A binder for PurS, a subunit of phosphoribosylformylglycinamidine synthase from Prochlorococcus, faced a chemically mixed site. Acidic side chains and arginines lay among aromatic rings, across a helix, neighbouring strands and a loop. The problem was to cover the nonpolar surface while finding partners for the polar groups that lost contact with water.

Target sequence: MDQFAVKVFVRLRPSVLDPAGEATKSASIKLGAEGIKSLRIGKMIEVKIEGDGENEVREKIDLLCDRLFANTVIEDYEYSLEKL

Starting nanobody: QVQLVESGGGSVQAGGSLRLSCAASGKIFELRLMGWFRQAPGKEREGVAALNLAFDSIYYADSVKGRFTVSLDNAKNTVYLQMNSLKPEDTALYYCAAAEKSGGYWLNPKRYDYWGQGTQVTVSA

A model of the two together, with the target as the first chain:
Amino acid sequence: MDQFAVKVFVRLRPSVLDPAGEATKSASIKLGAEGIKSLRIGKMIEVKIEGDGENEVREKIDLLCDRLFANTVIEDYEYSLEKL
Amino acid sequence: QVQLVESGGGSVQAGGSLRLSCAASGKIFELRLMGWFRQAPGKEREGVAALNLAFDSIYYADSVKGRFTVSLDNAKNTVYLQMNSLKPEDTALYYCAAAEKSGGYWLNPKRYDYWGQGTQVTVSA
């Protein structure tokens, strides 16, 4: 069994409103950070996983991303995978 | 819903260059991943390169890194594959593919919803 480190990046598609991003932008401007033109918030998920080779691990990560980590109707994702 | 048309294939001697094009038409605003695959006679289809349209990430198979370059012309909805320093091992039918989901393993052909008909690349010694 090999071990892998996975970083998953998830964010709303550009066409989807980001209320948390807008609220954070407003708060930042009130703190004196004028000049902010846009602000959007995403998440990064770190996963340590073992499996029989890279292909098996990628199938598991794809399943998790498609069904749990992201709502693929309104979010996009990308991940990187590194064998440890 | 989405149509992909490859062009630019042909014959070239080893060390030569070719530029493949993949023109996309139809409901293309939903596309999130575009990739190039190839299949040589008697071999399984393999991933060559891909572009994650949501993150602007470009991926390459190890066998083509440094020799092949992917680029996108948004105005023409066309993805290019510039192939330099071609080798006889690069001889294959090259396919363009696209997917509506971003992410996932770009080498996995099951991730892709749309496929072109392919364009032949032949590299002679």

Residues are numbered sequentially along each chain, not by an antibody scheme. All structures and binding effects described here were computed, not measured. Each mutant was made from, and compared with, the best design so far, called the template.

## Mutant 1: G103I

G103I, in the nanobody's CDR3, was predicted to improve binding. Gly103 had formed a backbone-to-backbone hydrogen bond with the target's Tyr77, whereas isoleucine rested against Tyr77 and Thr72. The added nonpolar contact may have outweighed the lost bond, although other contacts also shifted: the binder's Lys101 replaced Glu30 and Arg32 beside the target's Arg13. This mutant became the template.

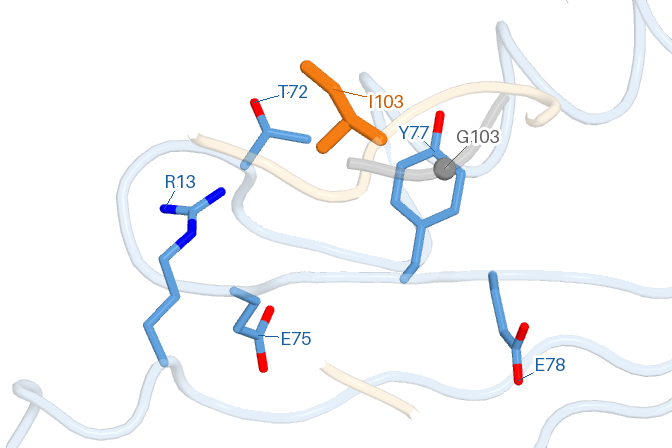
G103I, with the old residue in gray, the new side chain in orange and the target's Arg13, Thr72, Glu75, Tyr77 and Glu78 in blue. Throughout, dashed lines are the polar contacts of just the one model drawn; only those that persist from model to model count as bonds in the text.

## Mutant 2: F55Y/Y59W/S102D

With F55Y/Y59W/S102D, spanning CDR2 and CDR3, predicted affinity fell sharply. The mutant could not be placed reliably on the target. In the template, Phe55 lay against the target's Phe9, Arg11, Asp76, Tyr77 and Glu78, Tyr59 hydrogen-bonded to Glu78, and Ser102 bonded to Asp76 and Tyr77. An aspartate near that acidic strand could have been repelled, but no single change could be blamed.

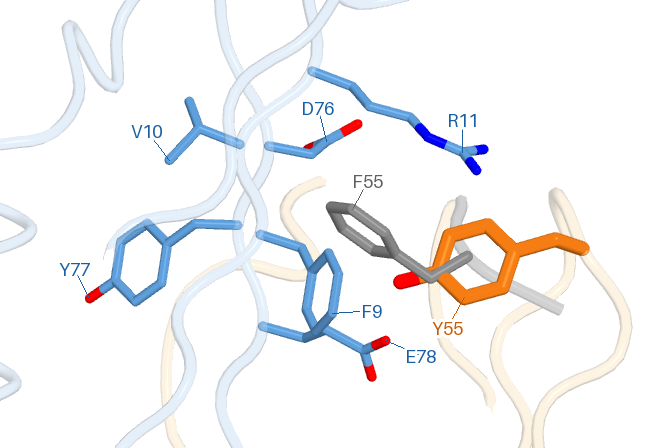
F55Y, with the mutant laid onto the template's pose beside the target's Phe9, Arg11 and Asp76 to Glu78.

## Mutant 3: G104I

G104I, in CDR3, was predicted to be highly damaging. The backbone of Gly104 had hydrogen-bonded to the target's Tyr77, and with isoleucine no dependable binding arrangement emerged. A branched side chain may have lacked room there, or restricted a backbone that needed glycine's freedom.

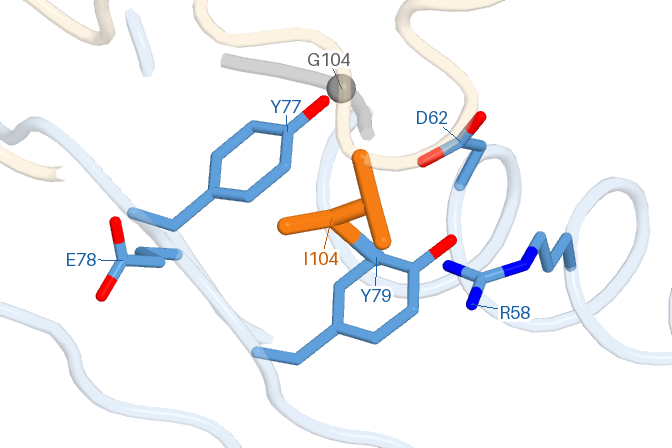
G104I near the target's Arg58, Asp62, Tyr77, Glu78 and Tyr79.

## Mutant 4: G104P

The modelled interaction became much weaker with G104P, and the complex was too uncertain to interpret. Proline locks the backbone and has no amide hydrogen to donate. Either property could have disturbed the hydrogen bond between the binder's Gly104 and the target's Tyr77.

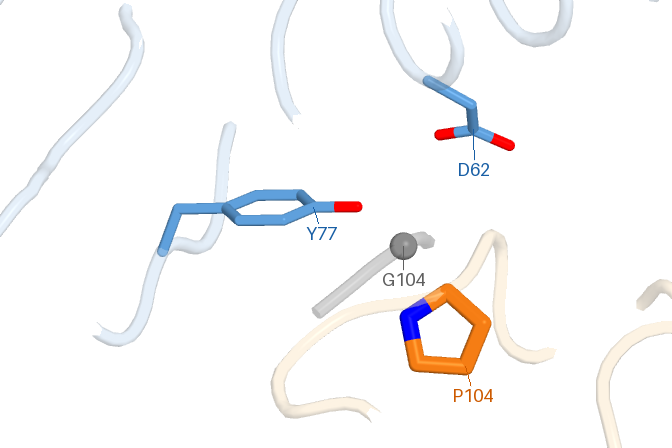
G104P beside the target's Asp62 and Tyr77.

## Mutant 5: R111K

R111K, late in CDR3, was predicted to boost binding. The template's arginine formed salt bridges with Asp62 and Asp66 on the target's helix, while lysine paired with Glu59 and Asp62, keeping a positive charge on this acidic face. The binder's Glu30 and Arg32 also returned to the target's Arg13 in place of Lys101, so the gain may not have been purely local.

This mutant became the template. In it, the binder's Gly104 bonded to the target's Arg58 and Asp62, and Ile103 only grazed the surface.

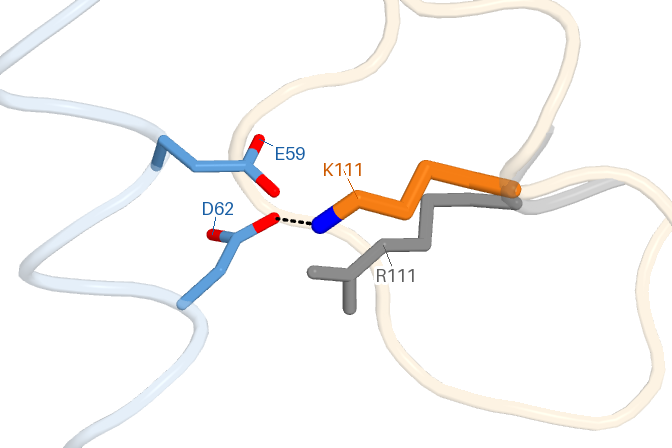
R111K with the target's Glu59 and Asp62, the previous binder laid onto the new pose.

## Mutant 6: E30D

E30D, in CDR1, was predicted to be tolerated, with little effect either way. Glu30 had formed a salt bridge with the target's Arg13, but the shorter aspartate held no lasting contact. The bridge apparently contributed little, as is common for ion pairs exposed to water. The template was kept.

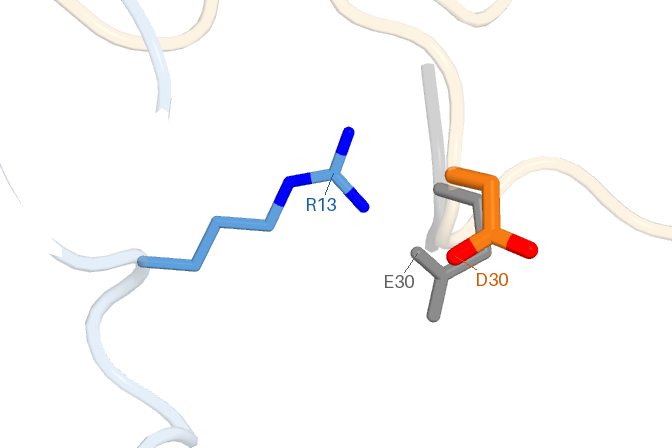
E30D and the target's Arg13.

## Mutant 7: Y59F

Y59F, in CDR2, was predicted to impair binding severely. The binder's Tyr59 had hydrogen-bonded to the target's Glu78, and phenylalanine, lacking the hydroxyl, only brushed that residue. The bridge from the binder's Glu30 to Arg13 also disappeared, but mutant 6 had lost it at little cost. The missing hydrogen bond was therefore the likelier cause.

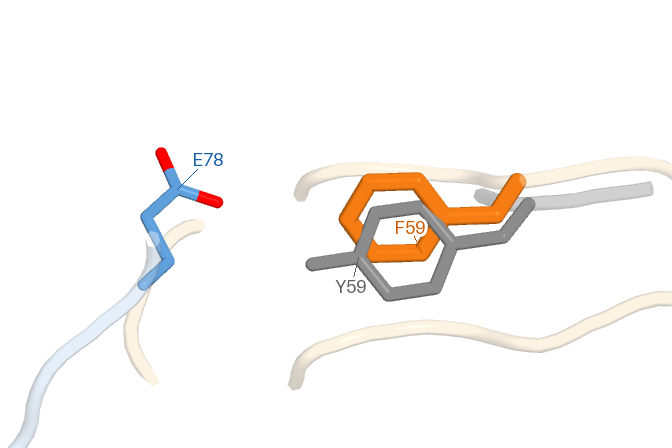
Y59F next to the target's Glu78.

## Mutant 8: S102F

Predicted affinity dropped steeply with S102F in CDR3. Serine had bonded to the target's Tyr77 through both its backbone and its hydroxyl. Phenylalanine kept the backbone bond and spread across Tyr77, Glu78 and Tyr79. Elsewhere, the binder's Lys101 gained a salt bridge to Asp66, while Lys111 lost Asp62 and Glu30 lost Arg13. Broader contact apparently could not repay the missing hydroxyl and the rearranged charges.

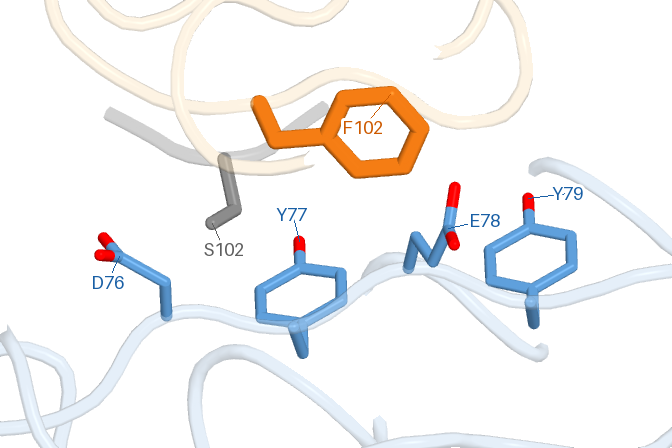
S102F along the target's Asp76, Tyr77, Glu78 and Tyr79.

## Mutant 9: N52K/I103G/G104I

N52K/I103G/G104I, in CDR2 and CDR3, was predicted to diminish binding greatly, and no trustworthy complex was obtained. The binder's Asn52 and Ile103 had made only glancing contacts, whereas the backbone of Gly104 bonded to the target's Arg58 and Asp62. G104I alone had been very damaging in an earlier model and may have sufficed here, leaving the effects of the other changes unknown.

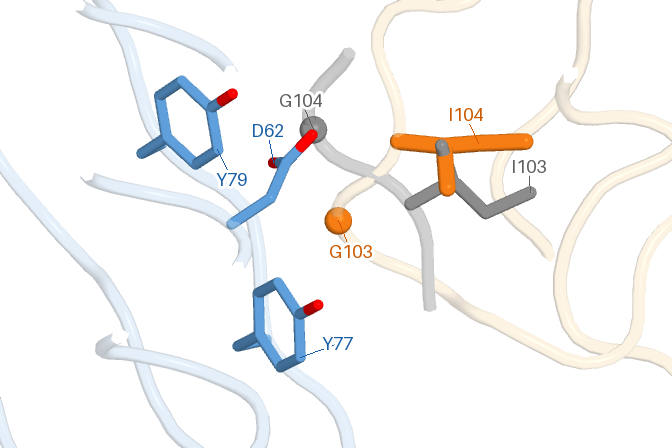
G104I and I103G near the target's Asp62, Tyr77 and Tyr79.

## Mutant 10: I28T

I28T, in CDR1, left predicted affinity essentially unchanged. Neither side chain touched the target consistently, which probably explained why a more polar residue mattered so little. The binder's Tyr59 settled against the target's Glu78 without evident benefit, and the change was not carried forward.

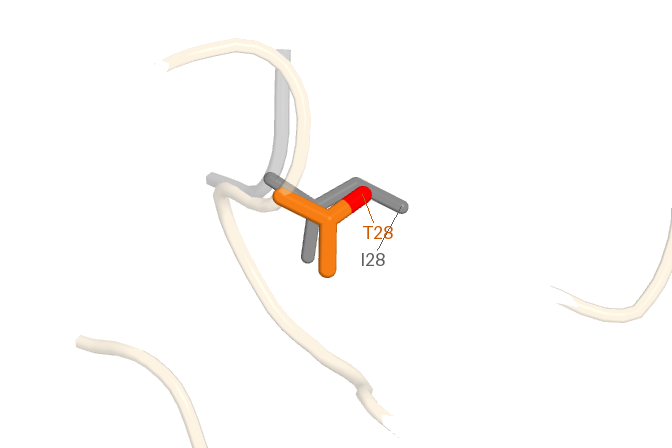
I28T, with no target residue close enough to be drawn.

## Mutant 11: Y105K

Y105K, in CDR3, made the modelled interaction far weaker. Tyr105 had lain along Asn55, Arg58 and Glu59 of the target's helix, hydrogen-bonding to Asn55 and, through its backbone, to Asp62. Lysine still touched Arg58 and formed a salt bridge with Glu59, but those hydrogen bonds were gone, as were both bridges from the binder's Lys111. The new ion pair seemed a poor substitute for the ring and its surrounding network.

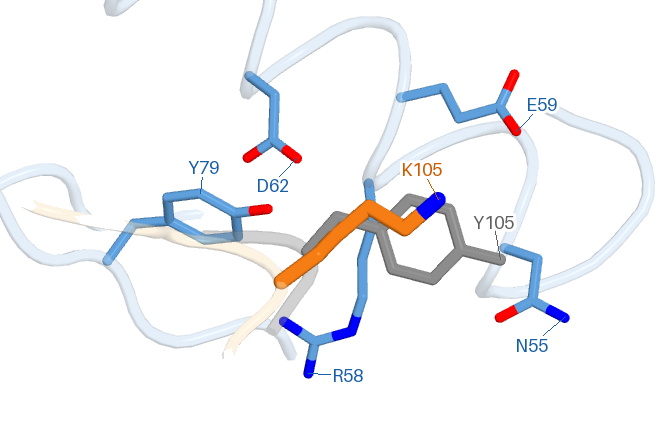
Y105K with the target's Asn55, Arg58, Glu59, Asp62 and Tyr79.

## Mutant 12: F55Y/Y59W/S102D

On the Lys111 template, F55Y/Y59W/S102D was again predicted to be very damaging, and its position on the target remained unresolved. The changes altered the binder's Phe55 ring and removed the hydroxyls of Tyr59 and Ser102, which bonded to the target's Glu78 and Tyr77. Mutants 7 and 8 suggested that losing either hydroxyl was costly, so tyrosine at position 55 could not be judged separately.

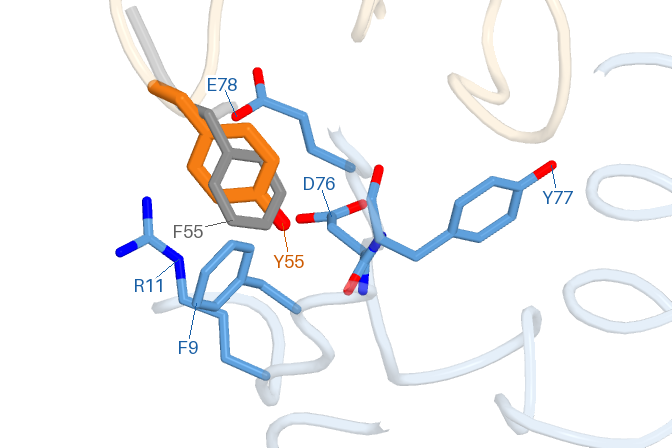
F55Y, with the mutant superimposed on the template's pose near the target's Phe9, Arg11 and Asp76 to Glu78.

## Mutant 13: Y105I

Y105I was predicted to impair binding heavily. Isoleucine touched the target's Arg58, Glu59 and Asp62, but lacked the tyrosine's hydrogen bonds to Asn55 and Asp62. The binder's Lys111 also lost its bridge to Asp62. Nonpolar bulk alone appeared insufficient on a helix face that suited a flat ring with a polar tip.

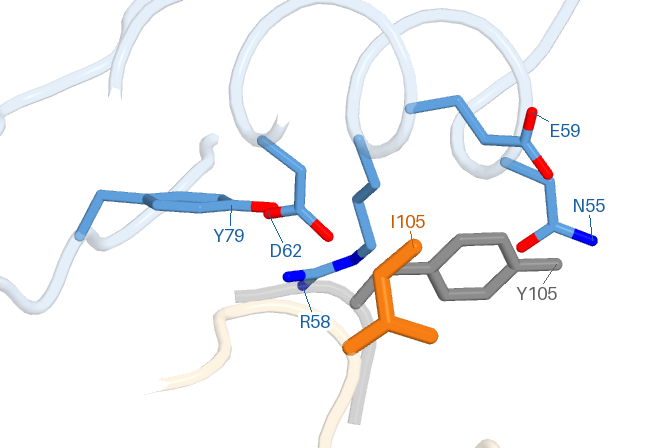
Y105I with the target's Asn55, Arg58, Glu59, Asp62 and Tyr79.

## Mutant 14: F55L

With F55L in CDR2, predicted affinity fell a long way, and the nanobody could not be positioned with confidence. Phenylalanine had covered the target's Phe9, Arg11, Asp76, Tyr77 and Glu78. Leucine is also hydrophobic, but it is smaller and not flat, and probably could not reproduce the ring's fit across these strands.

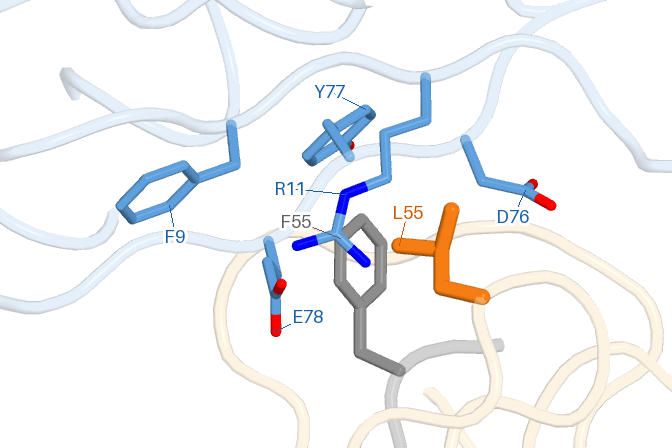
F55L beside the target's Phe9, Arg11, Asp76, Tyr77 and Glu78.

## Mutant 15: G104S

G104S was predicted to diminish binding substantially. Serine touched the target's Tyr79 and hydrogen-bonded to its backbone, but glycine's bonds to Arg58 and Asp62 were lost. The binder's Tyr105 also gave up its bond to Asp62, and Lys111 its bridge to Glu59. Even a small side chain seemed to disturb the loop's seating on the helix.

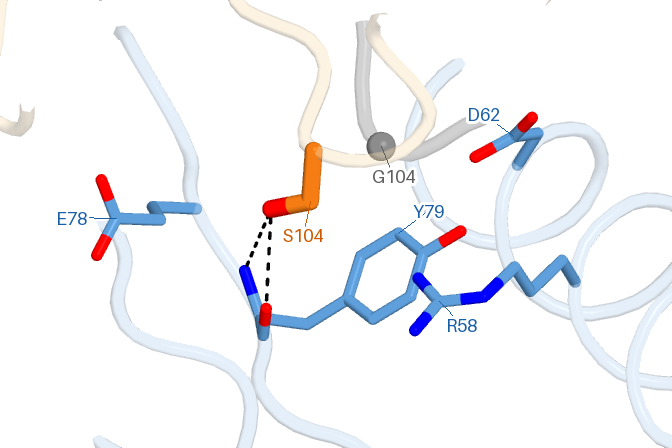
G104S among the target's Arg58, Asp62, Glu78 and Tyr79.

## Mutant 16: I103G/G104F/Y105N

The modelled interaction weakened greatly with I103G/G104F/Y105N in CDR3. Gly103 and Phe104 made backbone bonds to the target's Tyr77, and position 104 no longer bonded to the helix. Asn105 kept contact with Arg58 and Asp62, but not Asn55 or Glu59. The binder's Ser102 lost part of its hold on Tyr77, and Lys111 lost Glu59. The loop had apparently shifted, though the cost could not be divided among the changes.

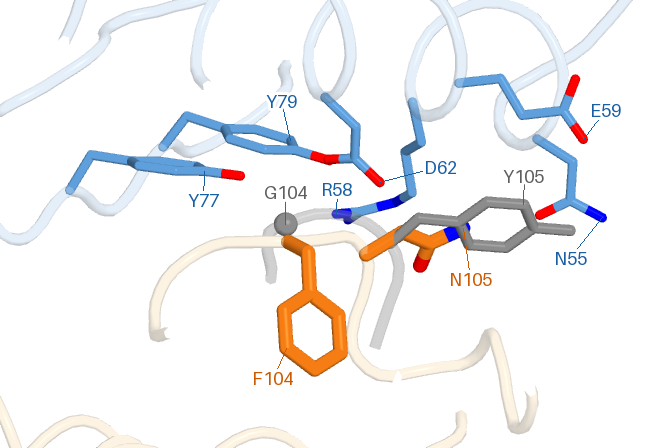
Y105N and G104F near the target's Asn55, Arg58, Glu59, Asp62, Tyr77 and Tyr79.

## Mutant 17: G104F

G104F alone was predicted to be severely damaging, and gave no credible arrangement of the two proteins. Glycine had brought its backbone within bonding distance of the target's Arg58 and Asp62. Like the isoleucine, proline and serine results, this pointed to a need for glycine's small size or flexibility.

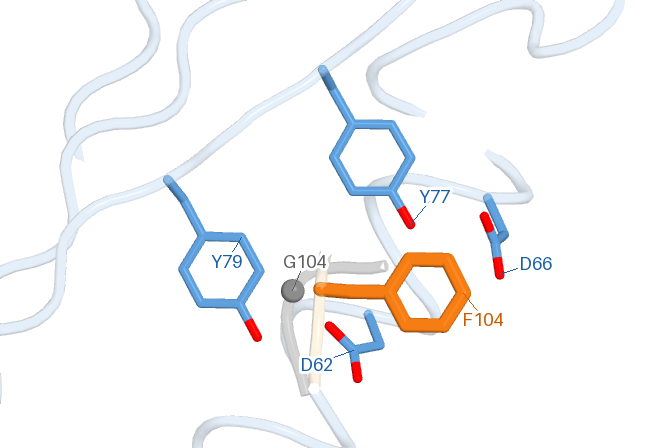
G104F near the target's Asp62, Asp66, Tyr77 and Tyr79.

## Mutant 18: E30D/L33I/K111R

Predicted affinity rose with E30D/L33I/K111R, in CDR1 and CDR3. Asp30 gave up the bridge to the target's Arg13, and neither leucine nor isoleucine at position 33 made steady contact. Arg111 lay against Asp62 and bridged to Asp62 and Asp66, where lysine had paired with Glu59 and Asp62. The binder's Tyr105 gained a backbone bond to the target's Tyr79.

No one change could be credited. E30D alone had been neutral, L33I was never isolated, and lysine had outperformed arginine in mutant 5, so the preference at position 111 may have depended on context. All three changes were kept.

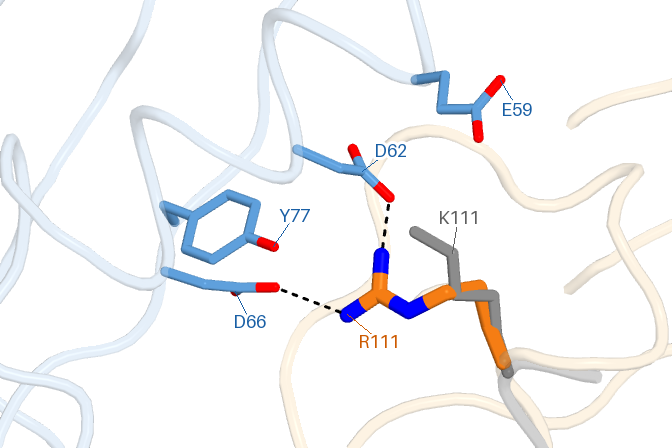
K111R with the target's Glu59, Asp62, Asp66 and Tyr77.

## What the predictions favored

Mutant 18 was the best design overall. It differed from the starting nanobody by E30D/L33I/G103I, had a confidently modelled interface, and was predicted to bind far more strongly.

Final sequence: QVQLVESGGGSVQAGGSLRLSCAASGKIFDLRIMGWFRQAPGKEREGVAALNLAFDSIYYADSVKGRFTVSLDNAKNTVYLQMNSLKPEDTALYYCAAAEKSIGYWLNPKRYDYWGQGTQVTVSA

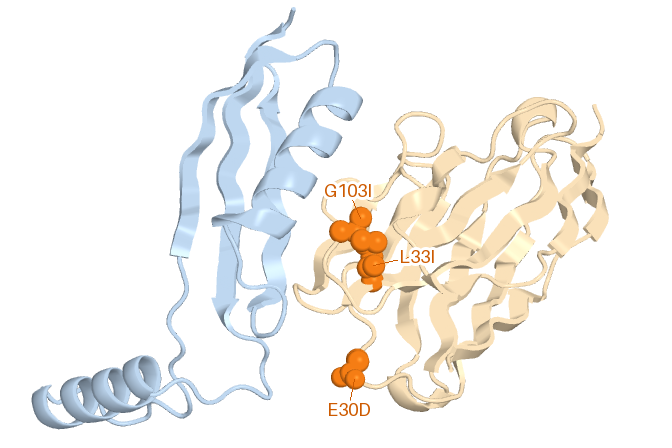
The final complex, with the target in pale blue, the binder in pale orange and side chains that differ from the start as orange spheres.

On the target's strands, the predictions favored an aromatic ring at binder position 55, where phenylalanine covered Phe9, Arg11 and Asp76 to Glu78. They also favored hydroxyl groups: Tyr59 for the target's Glu78, and the small Ser102 for the backbone of Tyr77. The binder's Arg32, Ala54 and Ser57 added contacts but were never varied.

On the helix, they favored glycine at binder position 104, tyrosine at 105 and a positive charge at 111 facing Asp62 and its acidic neighbours. Isoleucine at 103 was advantageous when introduced, although its direct contacts did not persist. Positions 28 and 30 tolerated the changes tried.

The changes to avoid, by these predictions, were replacing Gly104, trading the rings of Phe55 or Tyr105 for non-aromatic side chains, and giving up the hydroxyls of Tyr59 or Ser102, even in return for broader contact.